# Editing a minibinder against a Caldimonas secreted protein

The target is a Caldimonas secreted protein with a PEP-CTERM sorting signal.

Target sequence: MQLKASLAALALSAMAGSAVAVDYDIGNLSTLTSFSDGSTTFAAGEAISDNWFFSIGPLPADFSGLVSSVYTQATGLIEDFAVTLAGPEGYLASWTPFTSGGVSGFQWAAGVDTLWAGDYTLTVTGTARGVTTYSVDFTAAPIPEPETYALMLAGLGVVGYIARRRRNG

Starting binder: DLEVFLKFLELLEKMSPEELEEFFQQFANNPQGRHALVYLMVYFKDKADDDPEAKEYMMMIMMFMQAFQKVQRKQNNQ

This is the structural model for those sequences.
Amino acid sequence: MQLKASLAALALSAMAGSAVAVDYDIGNLSTLTSFSDGSTTFAAGEAISDNWFFSIGPLPADFSGLVSSVYTQATGLIEDFAVTLAGPEGYLASWTPFTSGGVSGFQWAAGVDTLWAGDYTLTVTGTARGVTTYSVDFTAAPIPEPETYALMLAGLGVVGYIARRRRNG
Amino acid sequence: DLEVFLKFLELLEKMSPEELEEFFQQFANNPQGRHALVYLMVYFKDKADDDPEAKEYMMMIMMFMQAFQKVQRKQNNQ
Repeated sequence: MQLKASLAALALSAMAGSAVAVDYDIGNLSTLTSFSDGSTTFAAGEAISDNWFFSIGPLPADFSGLVSSVYTQATGLIEDFAVTLAGPEGYLASWTPFTSGGVSGFQWAAGVDTLWAGDYTLTVTGTARGVTTYSVDFTAAPIPEPETYALMLAGLGVVGYIARRRRNG
Repeated sequence: DLEVFLKFLELLEKMSPEELEEFFQQFANNPQGRHALVYLMVYFKDKADDDPEAKEYMMMIMMFMQAFQKVQRKQNNQ
């Protein structure tokens, strides 16, 4: 499609003096309802500059996205990790990166929003410190019913209680 | 109440890889569940500076999300 070729050309132009882009075409996320996959594998020191293309429509959708990498002391960590979501009419969100764990764990960035119909590009950038493969998880689905939400919060509360007991005992 | 949820966690921890795969297969077809987990990740991220337990919650959610990823990748490769 001409639009996909145009986005690829823009990504290549933006990479002047930087990383090689990898473009992924997901398709209509509203139809798929969810999408999950892993990136290509990056060698140590390799620049990451990937675009994940999807569309929403014809109706608006409640969107969630997660980009994550399992890291160790030597692998999986992305330096200068950044994730942005761009869409129609100047839509632009930057997802604040976060690390869960210590010397090893998960590096991630996530966003939740209601997205209007149109074409979106999620861009992942950074530098692989060691051998790295990251994963993406996207949904375009209604907000969960309150009962499901309450059970998940209660379950997490129980885990927190157990963790607190182990530390104190 | 608390006792019920402790038993739920114990059940998850005792599941075989095959049982976990079957359990999370249902979540592979339920985007609402994955959406809610990501929503909670974002929620706890905002609390992490003030609450060290928020970091533990985010770690547990990431473990669940990685289980979803494994189920989804098996489906994608079929």

All structures and outcomes here are computed predictions, with nothing measured in a lab.

## L40M, A48W and M62A

Problem: Binder L40 grazes target L153, A48 meets target F98, and M62 nestles against target L66, S68, F106 and W108. How do these edits fare?

Solution: The variant comes out behind the starting design in the prediction, with no reliable pose. Alanine may hollow out a hydrophobic contact, or tryptophan may crowd one.

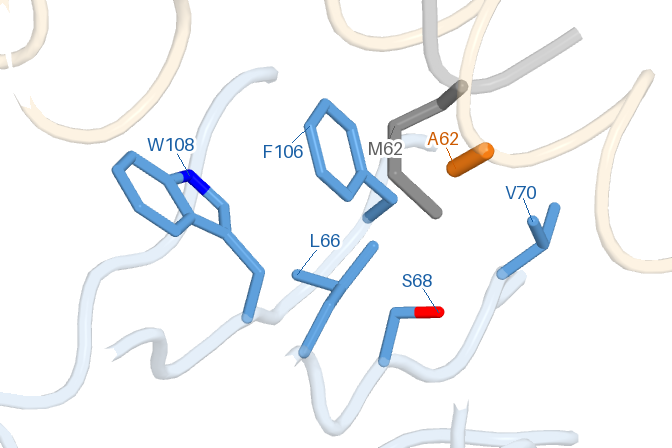
M62A, with the old side chain gray, the new one orange, and target L66, S68, F106 and W108 blue. In every panel, a dashed line is a polar contact in that particular model; the text counts only contacts that most of the models share.

## L9F, R34Y and R73K

Problem: Binder R34 and R73 hydrogen-bond to target S34 and S135 respectively, while L9 has no steady partner. What happens when all three change?

Solution: The edits are predicted to be severely damaging, and the binder's placement becomes uncertain. Tyrosine and lysine may poorly replace arginine's branched polar tip, though L9F could also contribute.

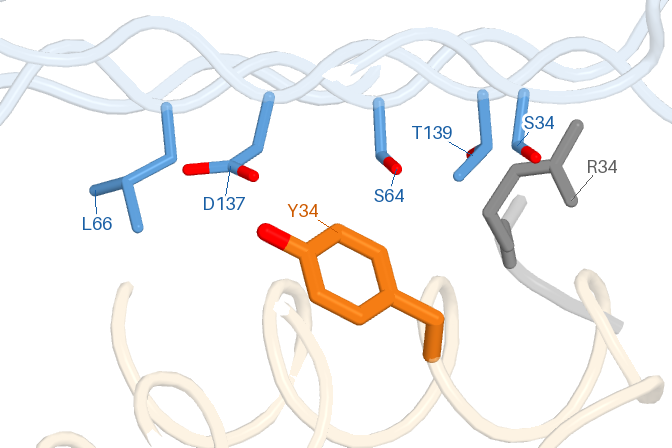
R34Y beside target S34, D137 and T139.

## L40E, Y57H and Q69K

Problem: Binder Q69 hydrogen-bonds to target S36, D137 and the V136 backbone. L40 brushes target L153, and Y57 lacks a steady contact. Do new charges suit?

Solution: This combination is expected to reduce affinity. No dependable pose emerges, but lysine probably cannot reproduce the network of glutamine, which both donates and accepts hydrogen bonds.

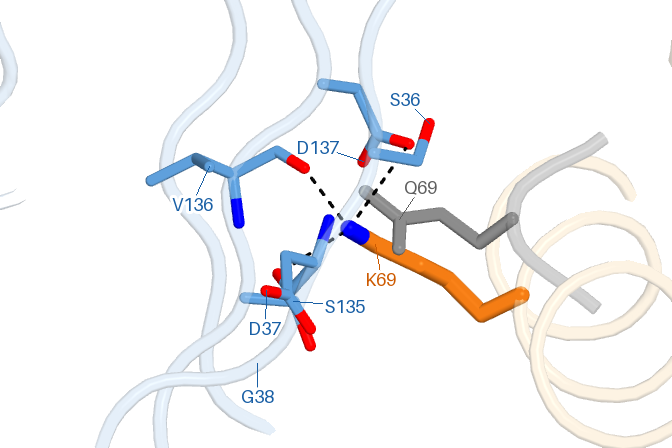
Q69K with target S36, V136 and D137.

## H35I, Y39K and L40N

Problem: Binder H35 lies against target D62, F63 and S64, Y39 meets target V112, and L40 skims target L153. What does replacing them do?

Solution: The edits are predicted to be tolerated, without gain, and are not kept. In a shifted pose, I35 adds target T139, K39 retains target V112, and binder R34 and R73 lose their hydrogen bonds. Gains and losses may cancel.

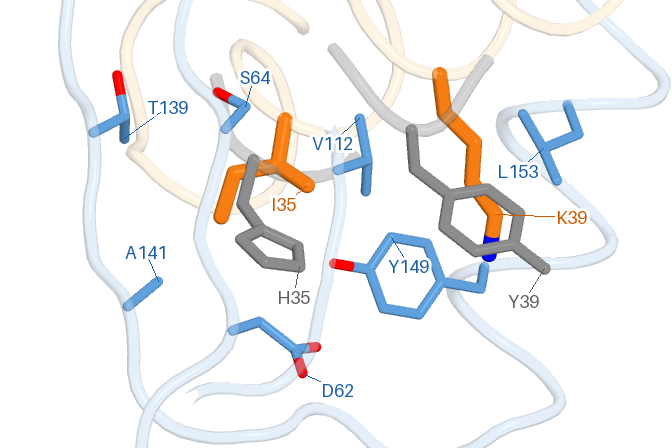
H35I and Y39K with target D62, S64, V112 and T139.

## V38A, L40F and M65F

Problem: Binder V38 touches target S64, L40 grazes target L153, and M65 rests on target L66 and D137. What if the first shrinks and the others turn aromatic?

Solution: In the prediction, the variant comes out far behind. Its pose is unresolved; alanine may leave a gap while the rigid rings fit awkwardly.

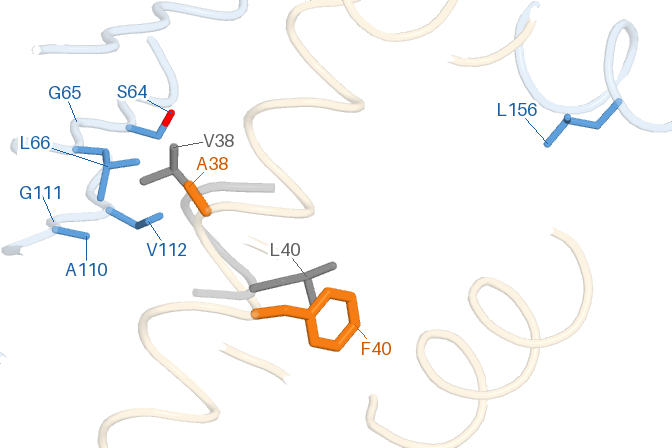
V38A and L40F with target S64, L66 and L156.

## M58S, M59K and M63G

Problem: These methionines on the binder's fourth helix together cover target F98, S100, F106 and W108. Can serine, lysine and glycine take their places?

Solution: Affinity is expected to be sharply reduced, and no trustworthy pose forms. The target's aromatic patch probably loses its hydrophobic cover, and glycine may loosen the helix.

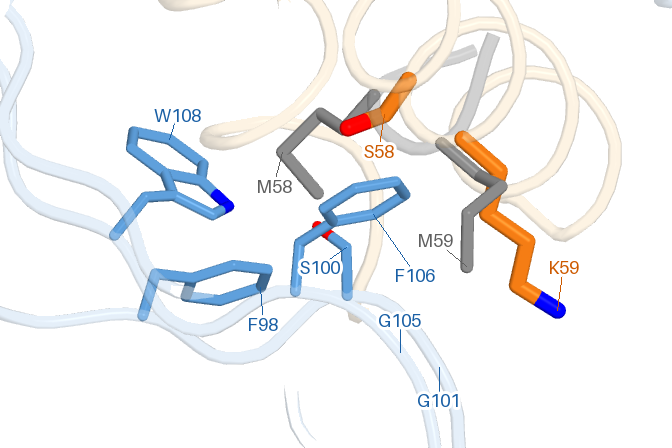
M59K and M58S, laid onto the earlier design's pose, with target F98, F106 and W108.

## L37V, E56S and Y57L

Problem: None of these binder residues steadily touches the target. Does editing them matter?

Solution: Together the edits are predicted to be damaging, leaving the pose uncertain. Contacts do not explain this, although valine and serine generally favor helices less than the residues they replace.

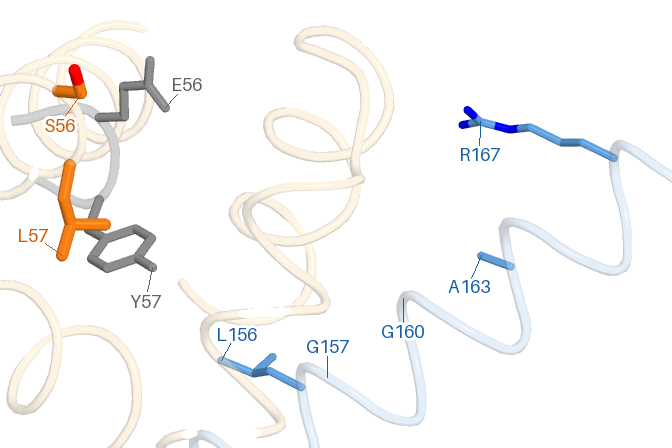
Y57L and E56S with target L156, G160 and R167.

## R34T, Y39A and M65F

Problem: Binder R34 hydrogen-bonds to target S34, Y39 touches target V112, and M65 meets target L66 and D137. How do two smaller side chains and a ring compare?

Solution: They come out behind in the prediction, without a reliable placement. Threonine and alanine may fall short of their partners, but M65F could share the blame.

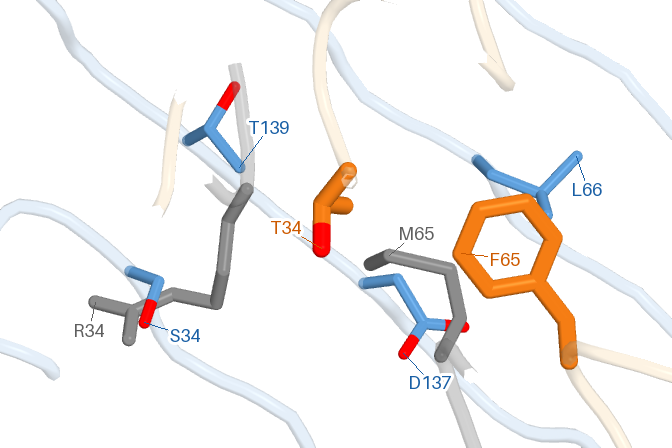
M65F and R34T with target S34, L66 and D137.

## G33I and E53N

Problem: Neither binder G33, in the third helix, nor E53, in the fourth, has a steady target partner. What follows from adding bulk and removing charge?

Solution: Predicted affinity is about unchanged, so the starting design remains the running best. I33 brushes target M152 and binder R34 gains a salt bridge to target D137, apparently with little net benefit.

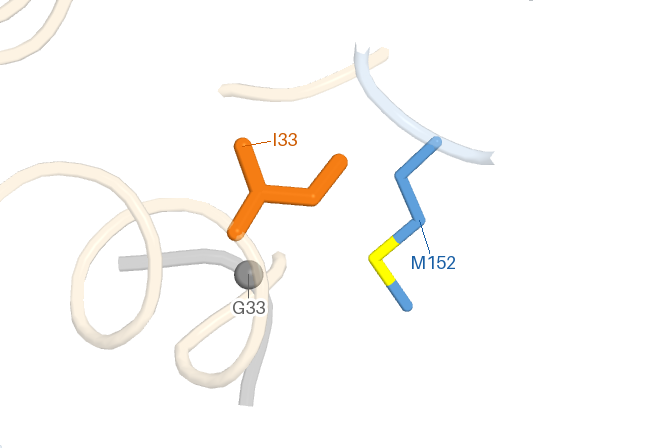
G33I beside target M152.

## M41L, Q72K and N76Q

Problem: Binder M41 leans on target W108. Near the binder's end, Q72 touches target S36 and N76 hydrogen-bonds to that serine's backbone. What do these edits bring?

Solution: The variant comes out far ahead in the prediction and becomes the running best. The pose shifts: L41 spans target L66 and W108, while K72 and Q76 largely disengage. Binder K45 gains a hydrogen bond to the target's T96 backbone, and Q66 loses one to target S68. Branched leucine plausibly fits this hydrophobic patch better, though its effect is not isolated.

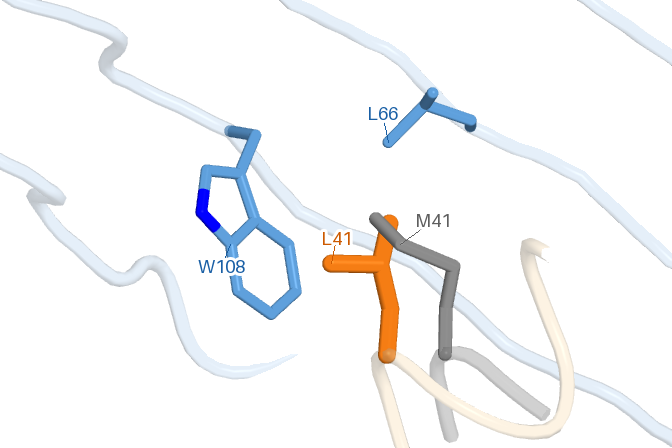
M41L with target L66 and W108.

## L41H, E53L and Y57F

Problem: In the running best, L41 contacts target L66 and W108, Y57 rests on target G160, and E53 has no steady partner. How does redistributing polarity play out?

Solution: It is predicted to be highly damaging, and no dependable pose remains. Polar histidine likely suits the hydrophobic patch poorly.

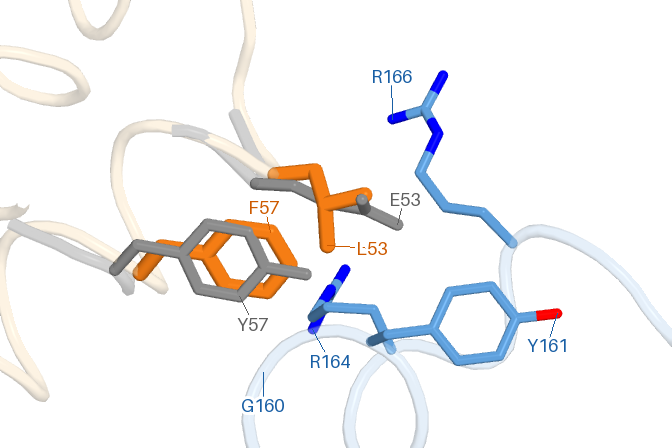
Y57F and E53L, laid onto the earlier design's pose, with target G160 and R164.

## G33S, Y39L and K45G

Problem: Binder G33 grazes target M152, and Y39 meets target V112. K45 lies along target F98 and W108 and bonds to the target's T96 backbone. What is the effect?

Solution: These edits are expected to reduce affinity greatly. In a shifted pose, L39 adds target Y149, but G45 only skims target F98, which binder A48 leaves. Losing lysine's long hydrocarbon stem probably uncovers the aromatic rings.

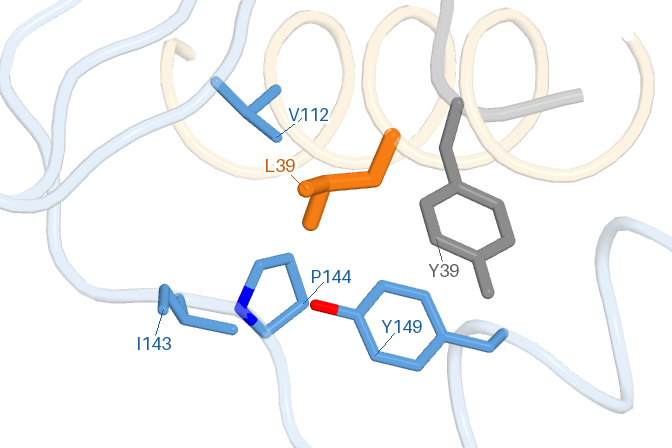
Y39L with target V112 and Y149.

## L40P, E53S and M65F

Problem: Binder L40 now contacts target L156, M65 meets target L66 and D137, and E53 remains unengaged. Where does this variant land?

Solution: It comes out behind in the prediction. The pose moves, F65 keeps methionine's partners, and P40 has no steady contact. Proline may distort the binder's third helix.

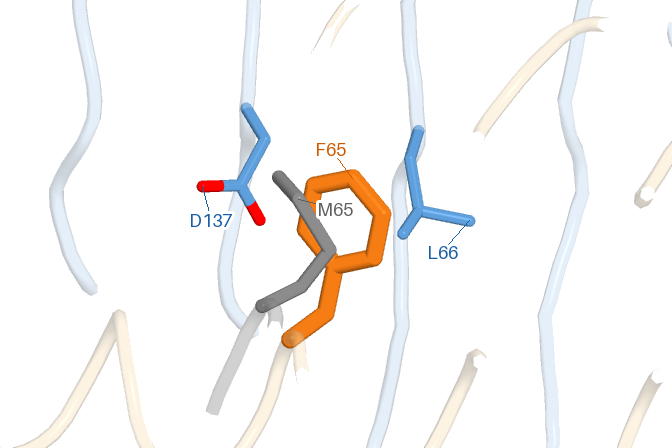
M65F with target L66 and D137.

## E56D, Y57E and Q66N

Problem: Binder E56 forms a salt bridge with target R164, Y57 touches target G160, and Q66 meets target V70 and F106. What comes of smaller side chains?

Solution: The combination is predicted to be advantageous and is carried forward. D56 only brushes target R164, E57 has no steady partner, and N66 keeps just target F106. These contacts do not explain the gain; extra negative charge might suit the target's nearby arginines.

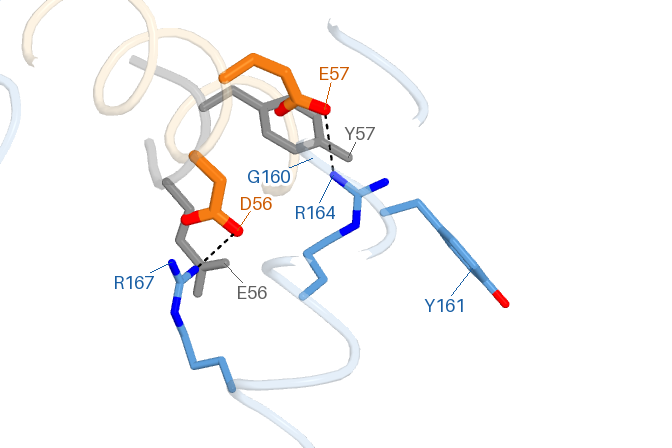
Y57E and E56D with target G160, R164 and R167.

## V38I and M59F

Problem: Binder V38 touches target S64, while M59 meets target S100 and F106. How do larger hydrophobic residues fare?

Solution: The pair is expected to enhance affinity and joins the running best. I38 additionally reaches target G65 and L66, and F59 adds target G101, although binder K45 loses its hydrogen bond. Fuller packing at either position, or both, is the likely reason.

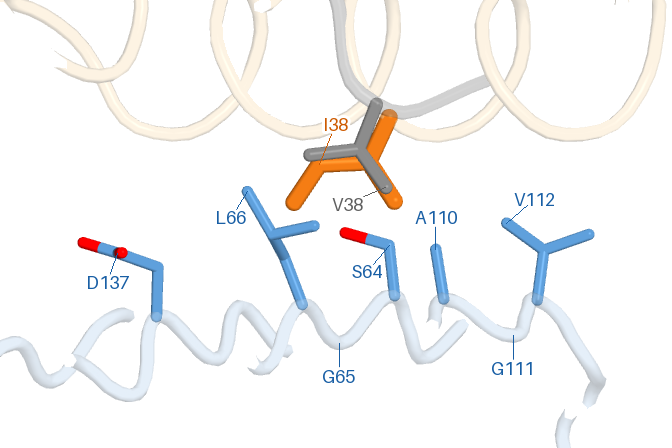
V38I with target S64, G65 and L66.

## R34H, H35I and K55E

Problem: Binder R34 hydrogen-bonds to target S34. H35 bonds to target T139 and the A141 backbone while touching target D62, F63, S64 and P144. K55 lacks a steady partner. What results?

Solution: The variant comes out behind the running best in the prediction. H34 bonds to target T139 instead, E55 grazes target F98, and I35 keeps most packing but cannot replace histidine's hydrogen bonds. Their absence from the starting design may explain why H35I is tolerated in an earlier combination.

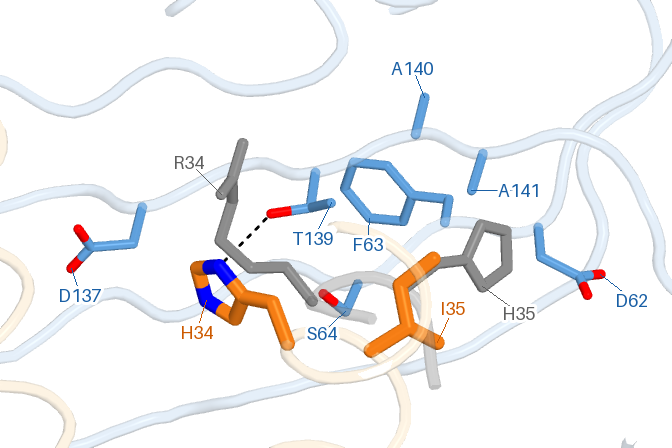
H35I and R34H with target D62, S64, T139 and A141.

## E57K and Q69M

Problem: Binder E57 now touches target L156, and Q69 hydrogen-bonds to target S68 and D137. What do a charge reversal and a nonpolar replacement do?

Solution: They are predicted to be damaging. K57 loses steady contact, and M69 rests against target S36, D37 and S135 without hydrogen bonds. The missing bonds, or repulsion from target arginines, could be responsible.

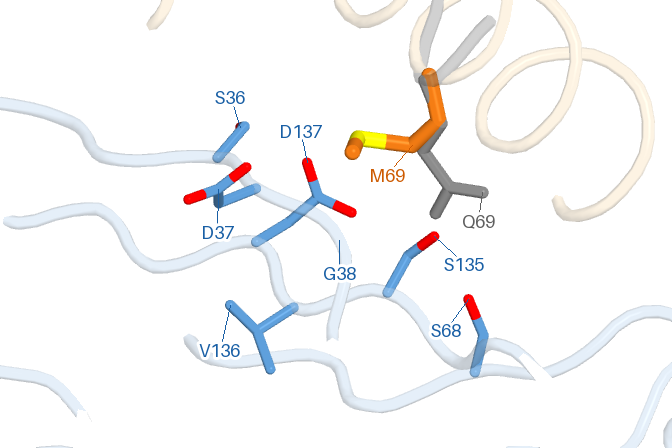
Q69M with target S36, S68, S135 and D137.

## The design with V38I, M41L, E56D, Y57E, M59F, Q66N, Q72K and N76Q

The overall best carries these edits and comes out far ahead of the start in the prediction, with a confidently modelled interface.

Final binder: DLEVFLKFLELLEKMSPEELEEFFQQFANNPQGRHALIYLLVYFKDKADDDPEAKDEMFMIMMFMNAFQKVKRKQQNQ

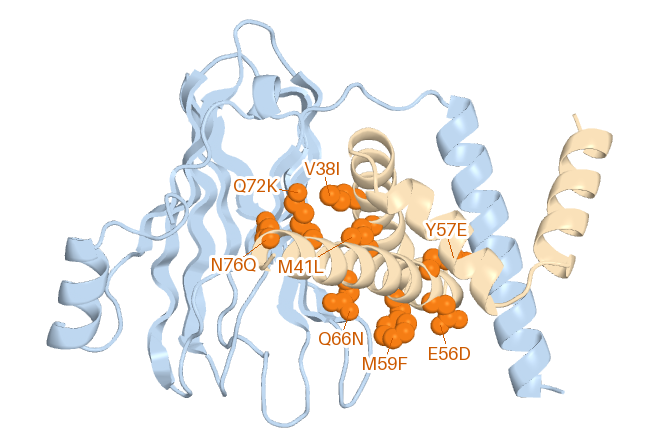
The final complex, with the target pale blue, the binder pale orange and the changed side chains as orange spheres.

## What this target wants

The predictions favor hydrophobic cover for the target's strands: binder I38 and L41 against target L66, with M58, F59, M62 and the stem of K45 over the patch formed by target F98, F106 and W108. They also favor hydrogen-bonding R34, H35 and Q69 on the binder, and acidic residues at binder positions 56 and 57, near the target helix bearing R164.

Because edits come in groups, individual preferences remain inferences. The predictions argue against stripping side chains from the aromatic patch, placing glycine or proline at helical contact positions, making binder position 41 polar, putting phenylalanine at 65, or replacing R34 or Q69.